# Designing a minibinder against basic blue protein

The target is basic blue protein, with the sequence: MGQERGSAMIWLTLLLCFQSSFAATFMVGDASGWGFGVSNWPNGKSFKAGDVLEFKYNRPNHDVAVVDKEGYESCYVADDAQVFETGDDLITLQQGHNYFVCGFPAHCNNGMKIAVTAT

The starting minibinder has the sequence: VEELIRELDRVARTYSSKRAKKVFHRYRMGIDLILNHPVSQGAIESAIRNAERISSSMAPLKAMIIRVLERLLEEQRRRDAQ

Modelled complex:
């Protein structure tokens, strides 16, 4: 009796677990993408750790810098901050507070910044 | 301001670290934006304040970035006064 007992249940269980933990992808700024005035875009949305934010913009006009709370408030990007600049950046949310700014001078101050809390 | 930017570019080439290259790229792209598009004096002033926080381990690069931004601020102030 060469029955693979539990094989189908293992695959079904893995599929169900995979579906229940599937990350959602959010387009920052929706159709307008990453640009000036996106700071209110997160309002009214719910984010979980592992969800992905997509930042779309024209290179070389912007970048996406991952900052801490102080960097978000003062528009400061530390010398060793993680910076993405592909024009279509996919960034996974960490549990807790996540802060993103455009690191180019003047851009963050003109509203290219978001704060996102992921649970 | 072109001569200052050439000197900034020259100073930046003396650095090999990934950190210094990231700092240079950020400010260099911002300087190009300011040169080619209207920006407020306040935006340039904010950029200078943030540039003053660049690590002292990159003091020559920091100094050149600030010098260029200060020249751009002075030029913007003159334009706004007309």
């Amino acid at each position: 009796m060469g029955q693979e007992r539990g094989s189908a249940m293992i695959w079904l269980t893995l599929l169900l677990c995979f579906q229940s933990s599937f990350a959602a992808t959010f387009m920052v700024g929706d159709a307008s993408g990453w640009g000036f005035g996106v700071s209110n875009w997160p309002n009214g949305k719910s984010f979980k750790a592992g969800d992905v934010l997509e930042f779309k913009y024209n290179r070389p006009n912007h970048d996406v810098a991952v900052v801490d709370k102080e960097g978000y408030e003062s528009c400061y990007v530390a010398d060793d901050a993680q910076v993405f600049e592909t024009g279509d950046d996919l960034i996974t949310l960490q549990q807790g507070h996540n802060y993103f700014v455009c690191g180019f001078p003047a851009h963050c101050n003109n509203g290219m910044k978001i704060a996102v809390t992921a649970t | 301001v072109e001569e200052l930017i050439r000197e900034l570019d020259r100073v930046a080439r003396t650095y090999s670290s990934k950190r210094a290259k990231k700092v240079f790229h950020r400010y260099r792209m911002g300087i190009d934006l300011i040169l080619n598009h209207p920006v407020s004096q306040g935006a340039i002033e904010s950029a200078i304040r943030n540039a003053e926080r660049i690590s002292s381990s990159m003091a020559p690069l920091k100094a050149m970035i600030i010098r260029v931004l200060e020249r751009l601020l002075e030029e913007q102030r003159r334009r706004d006064a007309q």

All structures and outcomes described here are a model's predictions, and none has been checked by experiment.

## Positions along helices 2 and 3

The first variant changes binder Arg26, in helix 2, to Ile. The model cannot place the starting design reliably on the target, so none of its residues has assignable contacts. The variant is a poorer predicted binder. It too lacks a dependable placement, leaving the result unexplained.

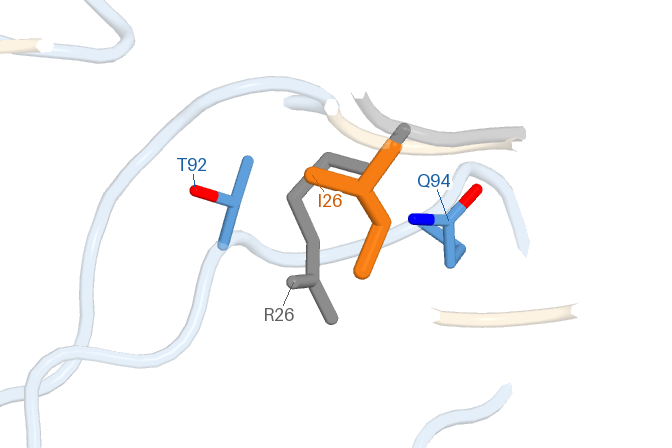
Arg26 to Ile with target Thr92 and Gln94, showing the old side chain in gray, the new one in orange and the target's residues in blue. Each close-up shows one of several predicted models, with close polar atoms joined by dashes; some don't hold up in repeat predictions, and the text doesn't count them.

Again from the starting design, Arg26 becomes His, a shorter and usually neutral residue. The mutation is predicted to weaken binding, and the complex remains too uncertain to suggest why.

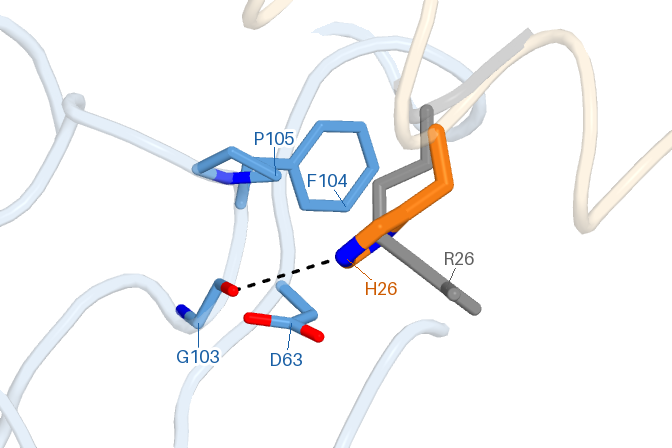
Arg26 to His, with target Asp63, Gly103, Phe104 and Pro105.

In binder helix 3, Ala47 to Tyr and Asn50 to Gln enlarge two side chains about a turn apart. This variant is less likely to bind, by the model. No trustworthy contacts emerge for either residue.

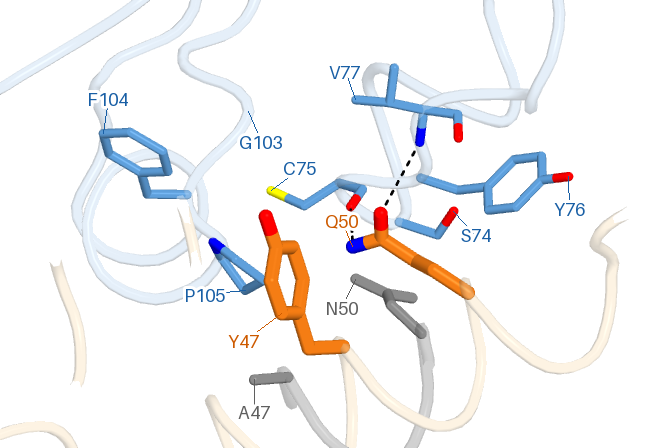
Ala47 to Tyr and Asn50 to Gln, with target Ser74, Cys75, Tyr76 and Pro105.

Ala43 to Trp replaces a methyl group on helix 3 with a large aromatic side chain. The result is a poorer predicted binder than the start, again without a defined interface to interpret.

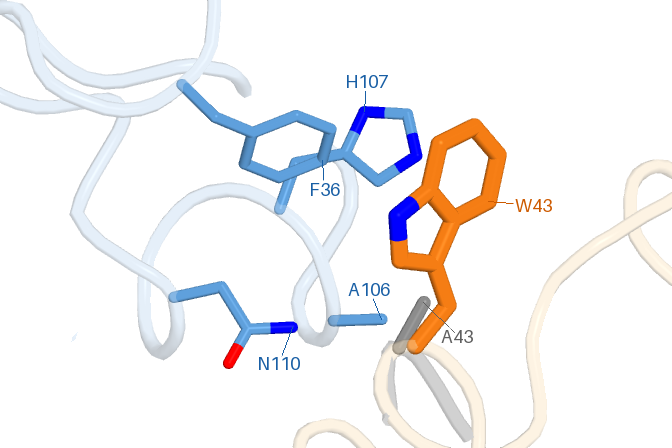
Ala43 to Trp, with target Phe36, Ala106, His107 and Asn110.

Another variant combines Ala43 to Trp with Arg26 to Gln, which removes a positive charge from helix 2. Together they are predicted to weaken binding. The placement is still unresolved, and the starting sequence remains the best design so far.

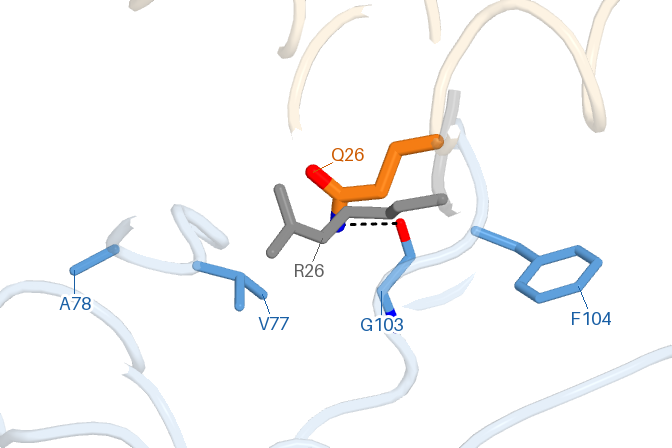
Arg26 to Gln, with target Val77, Ala78, Gly103 and Phe104.

## The middle of helix 2

Met29 to Val and Leu33 to Phe reshape two hydrophobic side chains on the same face of helix 2. The variant is a better predicted binder, and both mutations are carried forward. The model now settles on a definite complex: binder Val29 rests against target Asn61 and Phe104, while binder Phe33 sits among target Phe36, Ala106, His107 and Asn110. A broad ring plausibly suits this partly aromatic patch, although this comparison cannot divide the credit between the mutations.

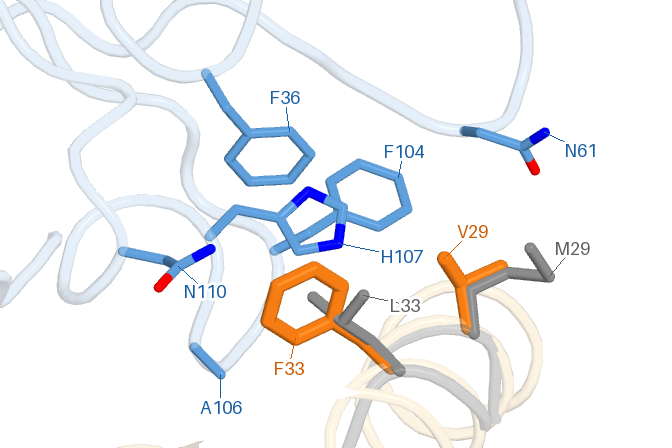
Met29 to Val and Leu33 to Phe, with target Phe36, Asn61, Phe104, Ala106, His107 and Asn110.

In this new background, Phe33 to Val puts a small branched side chain in place of the ring beside target Phe36 and His107. By the model, the variant is far less likely to bind. The defined complex is lost, probably because valine is too short to cover the patch.

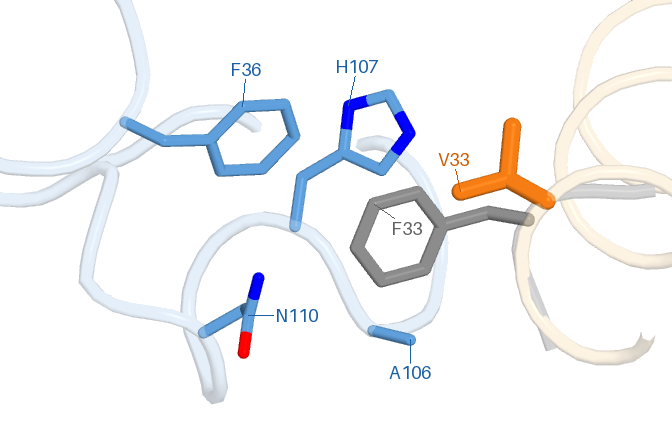
Phe33 to Val, with target Phe36, Ala106, His107 and Asn110.

Phe33 to Met offers the same patch a longer, flexible hydrophobic chain. This is predicted to weaken binding, and the placement again becomes uncertain. The two single mutations suggest that hydrophobicity alone is insufficient here, and that the size and flat shape of the ring matter. Phe33 stays.

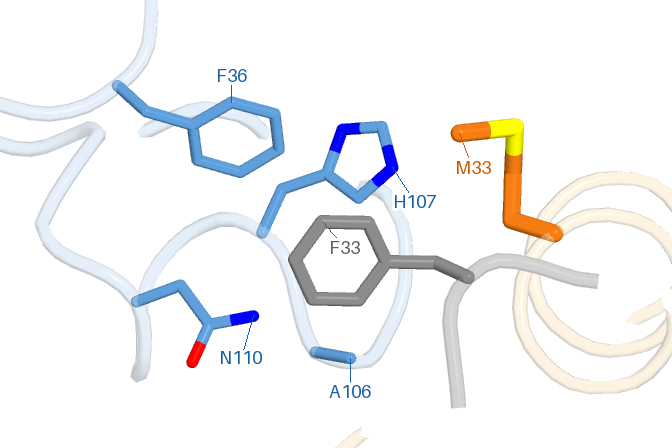
Phe33 to Met, with target Phe36, Ala106, His107 and Asn110.

## Contacts with the target's loops

Arg26 to Asn and Tyr27 to Thr shorten adjacent residues of helix 2. In the best design so far, Arg26 forms a salt bridge with target Asp63, hydrogen-bonds to the backbone of target Gly103 and lies against target Phe104. Binder Tyr27 touches target Pro105. The variant is a poorer predicted binder, with no reliable placement. The new side chains may fail to reproduce those interactions, but either mutation could be responsible.

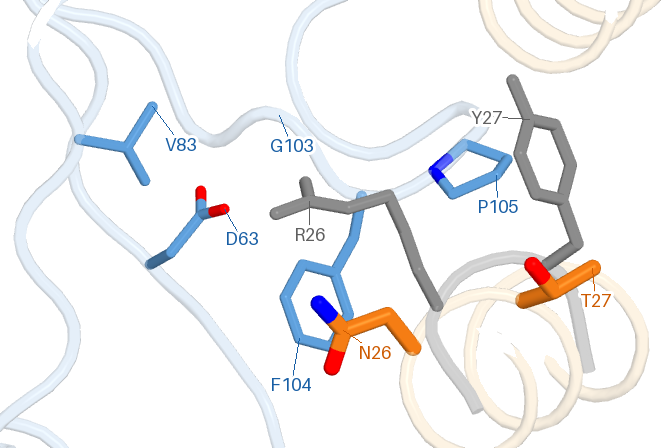
Arg26 to Asn and Tyr27 to Thr, with target Asp63, Gly103, Phe104 and Pro105.

Ala43 to Ser adds a hydroxyl to a helix 3 residue that contacts target Asn109. Predicted binding is essentially unchanged. Serine keeps the same contact, suggesting that either small side chain fits, and the best design so far retains alanine.

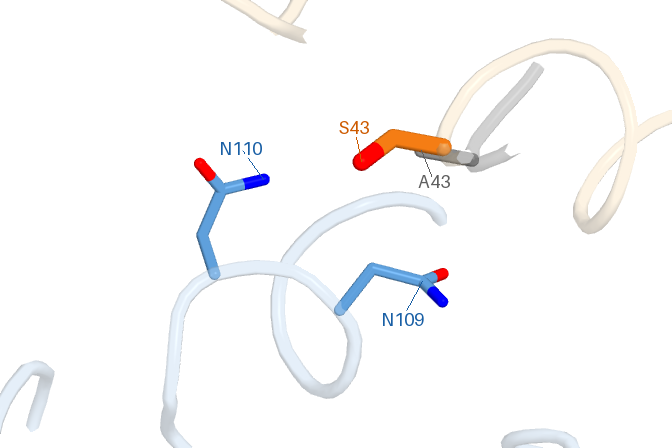
Ala43 to Ser, with target Asn109 and Asn110.

His25 to Met and Asn50 to Leu make a polar position on each helix hydrophobic. Binder His25 touches target Pro60 and hydrogen-bonds to its backbone, while binder Asn50 lies against target Tyr76. The pair is predicted to weaken binding, and the model no longer resolves the interface. Methionine cannot donate the hydrogen bond that histidine does, which may contribute, though the effect of the leucine is not separated.

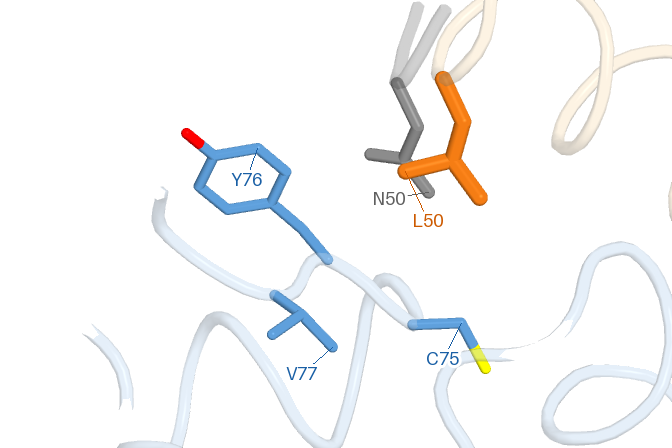
Asn50 to Leu, with target Cys75, Tyr76 and Val77.

Tyr27 to Arg and Gly30 to Pro alter the part of helix 2 facing target Pro105, which the tyrosine leans on and the glycine only grazes. This gives a much poorer predicted binder, with no settled position on the target. Proline lacks the backbone NH needed for helical hydrogen bonding and may distort the helix. Exchanging the ring for a charge could also be costly.

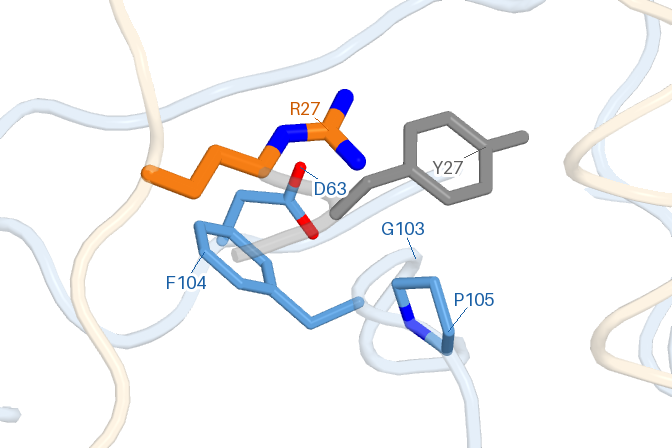
Tyr27 to Arg, with target Asp63, Gly103, Phe104 and Pro105.

Phe33 to Ser is next paired with Arg53 to His. Binder Phe33 occupies the patch around target Phe36, and binder Arg53, in helix 3, lies along target Tyr76 and forms a salt bridge with target Asp79. The model finds this variant less likely to bind and cannot place it with confidence. Loss of the ring would fit the earlier results at position 33, so little can be concluded about His53.

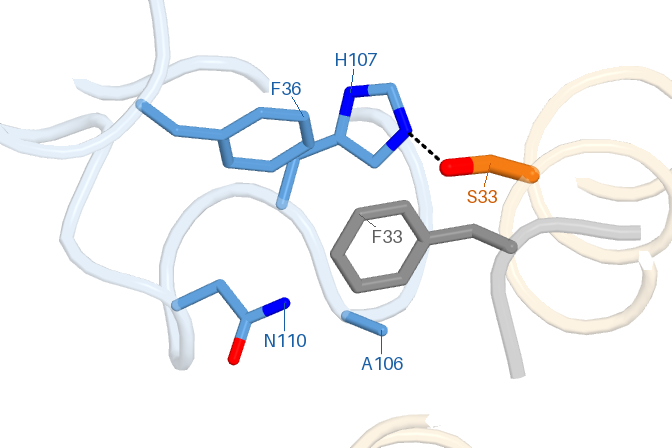
Phe33 to Ser, with target Phe36, Ala106, His107 and Asn110.

Arg26 to His now returns, in the design carrying Val29 and Phe33. It replaces the arginine that pairs with target Asp63 and contacts target Gly103 and Phe104. The mutation is predicted to strengthen binding, and the variant becomes the best design so far.

Binder His26 gives up the salt bridge, keeps the hydrogen bond to the target's Gly103 backbone, and fits against target Pro105 as well as Phe104. Binder His25 also gains a hydrogen bond to target Asn61. The compact ring may fit this loop more closely than arginine does. Since the same mutation is unfavorable in the starting design, its benefit seems to depend on the interface established with Val29 and Phe33.

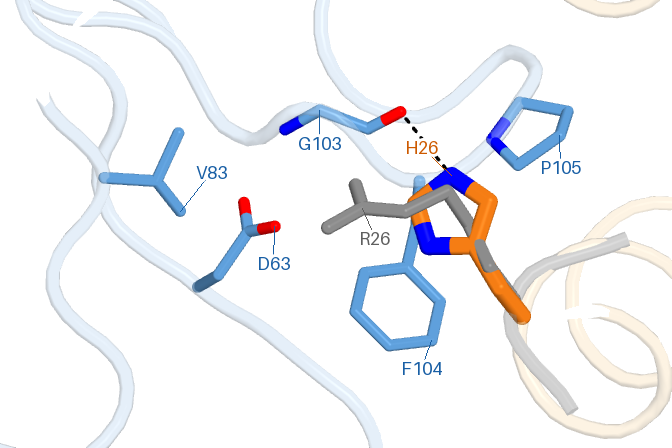
Arg26 to His, with target Asp63, Val83, Gly103, Phe104 and Pro105.

## Helix 3 and the neighboring surface

With His26 in place, Phe33 to Ser is combined with Arg53 to Asn. The phenylalanine still meets target Phe36, Ala106, His107 and Asn110. The arginine lies against target Tyr76 and Asp79, with a hydrogen bond to the former and a salt bridge to the latter. These mutations are predicted to weaken binding greatly, and no dependable complex remains. Removing contacts from both helices at once is a likely cause, though the share of each mutation is unknown.

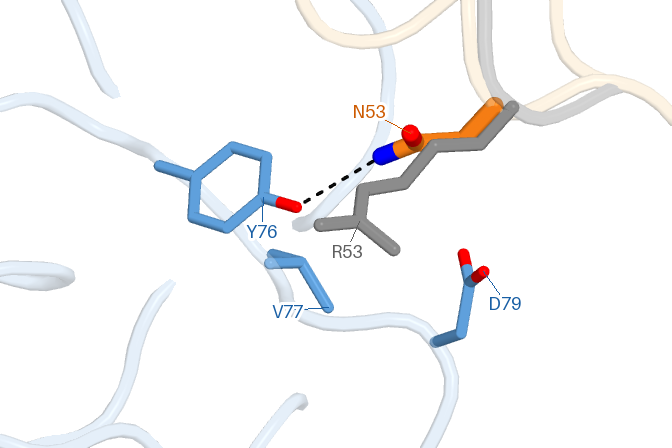
Arg53 to Asn, with target Tyr76, Val77 and Asp79.

Ser46 to Asn and Ala47 to Ile enlarge two small residues in helix 3. Binder Ser46 only brushes target Ser74, Cys75 and Asn109, and binder Ala47 contacts target Pro105. The variant is a far better predicted binder, and both mutations are kept.

Binder Asn46 hydrogen-bonds to the backbone of target Ser74 and to target Asn109, while binder Ile47 spreads across target Pro105, Ala106 and Asn109. The longer side chains probably span space left open before, although neither is tested alone.

Contacts also shift elsewhere. Binder Arg19 gains a salt bridge with target Asp79, and binder Asn50 gains a hydrogen bond to the backbone of target Ser74. Binder His26 switches its hydrogen bond from target Gly103 to target Asp63. Packing is lost between binder His25 and target Pro60, and between binder Ala43 and target Ala106. Some of the predicted gain may therefore come from both helices settling differently.

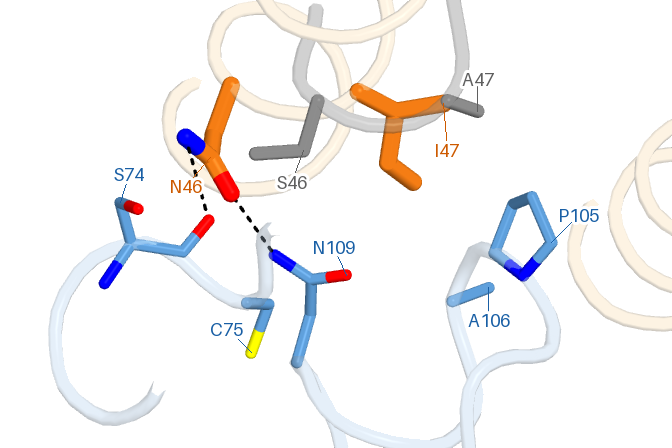
Ser46 to Asn and Ala47 to Ile, with target Ser74, Cys75, Pro105, Ala106 and Asn109.

## The interface as a whole

The best design overall carries Arg26 to His, Met29 to Val, Leu33 to Phe, Ser46 to Asn and Ala47 to Ile. It is a far better predicted binder than the start, and its interface is modelled with confidence.

Its sequence is: VEELIRELDRVARTYSSKRAKKVFHHYRVGIDFILNHPVSQGAIENIIRNAERISSSMAPLKAMIIRVLERLLEEQRRRDAQ

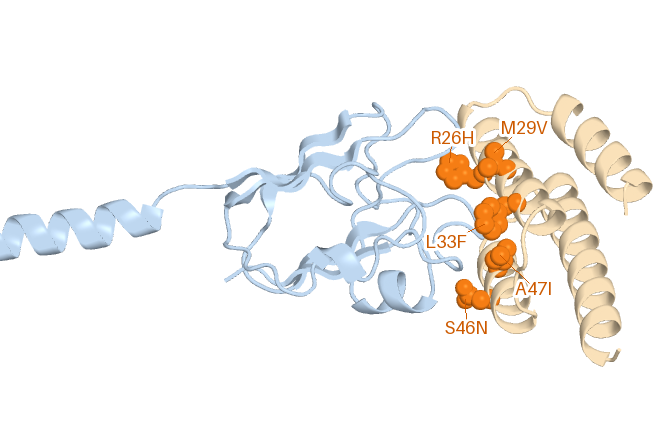
The final complex, with the target in pale blue, the binder in pale orange and the side chains that differ from the start as orange spheres.

The predictions favor a binder whose helices 2 and 3 both engage the target loop from Gly103 to Asn110. On helix 2, they favor an aromatic ring at position 33, against target Phe36 and His107. In the best design, a compact Val29 accompanies it, and histidines at 25 and 26 combine packing against target Phe104 with hydrogen bonds to target Pro60, Asn61 and Asp63.

On helix 3, the favored pairing is a hydrogen-bonding amide at 46 with a branched hydrophobic side chain at 47. Binder Asn50 adds hydrogen bonds to the target backbone at Ser74 and Cys75, and position 43 accepts either alanine or serine. Binder Arg53 lies against target Tyr76, while Arg19 of helix 2 offers a positive charge to target Asp79.

The predictions argue most directly against replacing Phe33 with a smaller or more flexible side chain. Paired mutations also caution against proline at 30, loss of the ring at 27, hydrophobic replacements at 25 and 50, and shortening Arg53, though none of these is tested alone.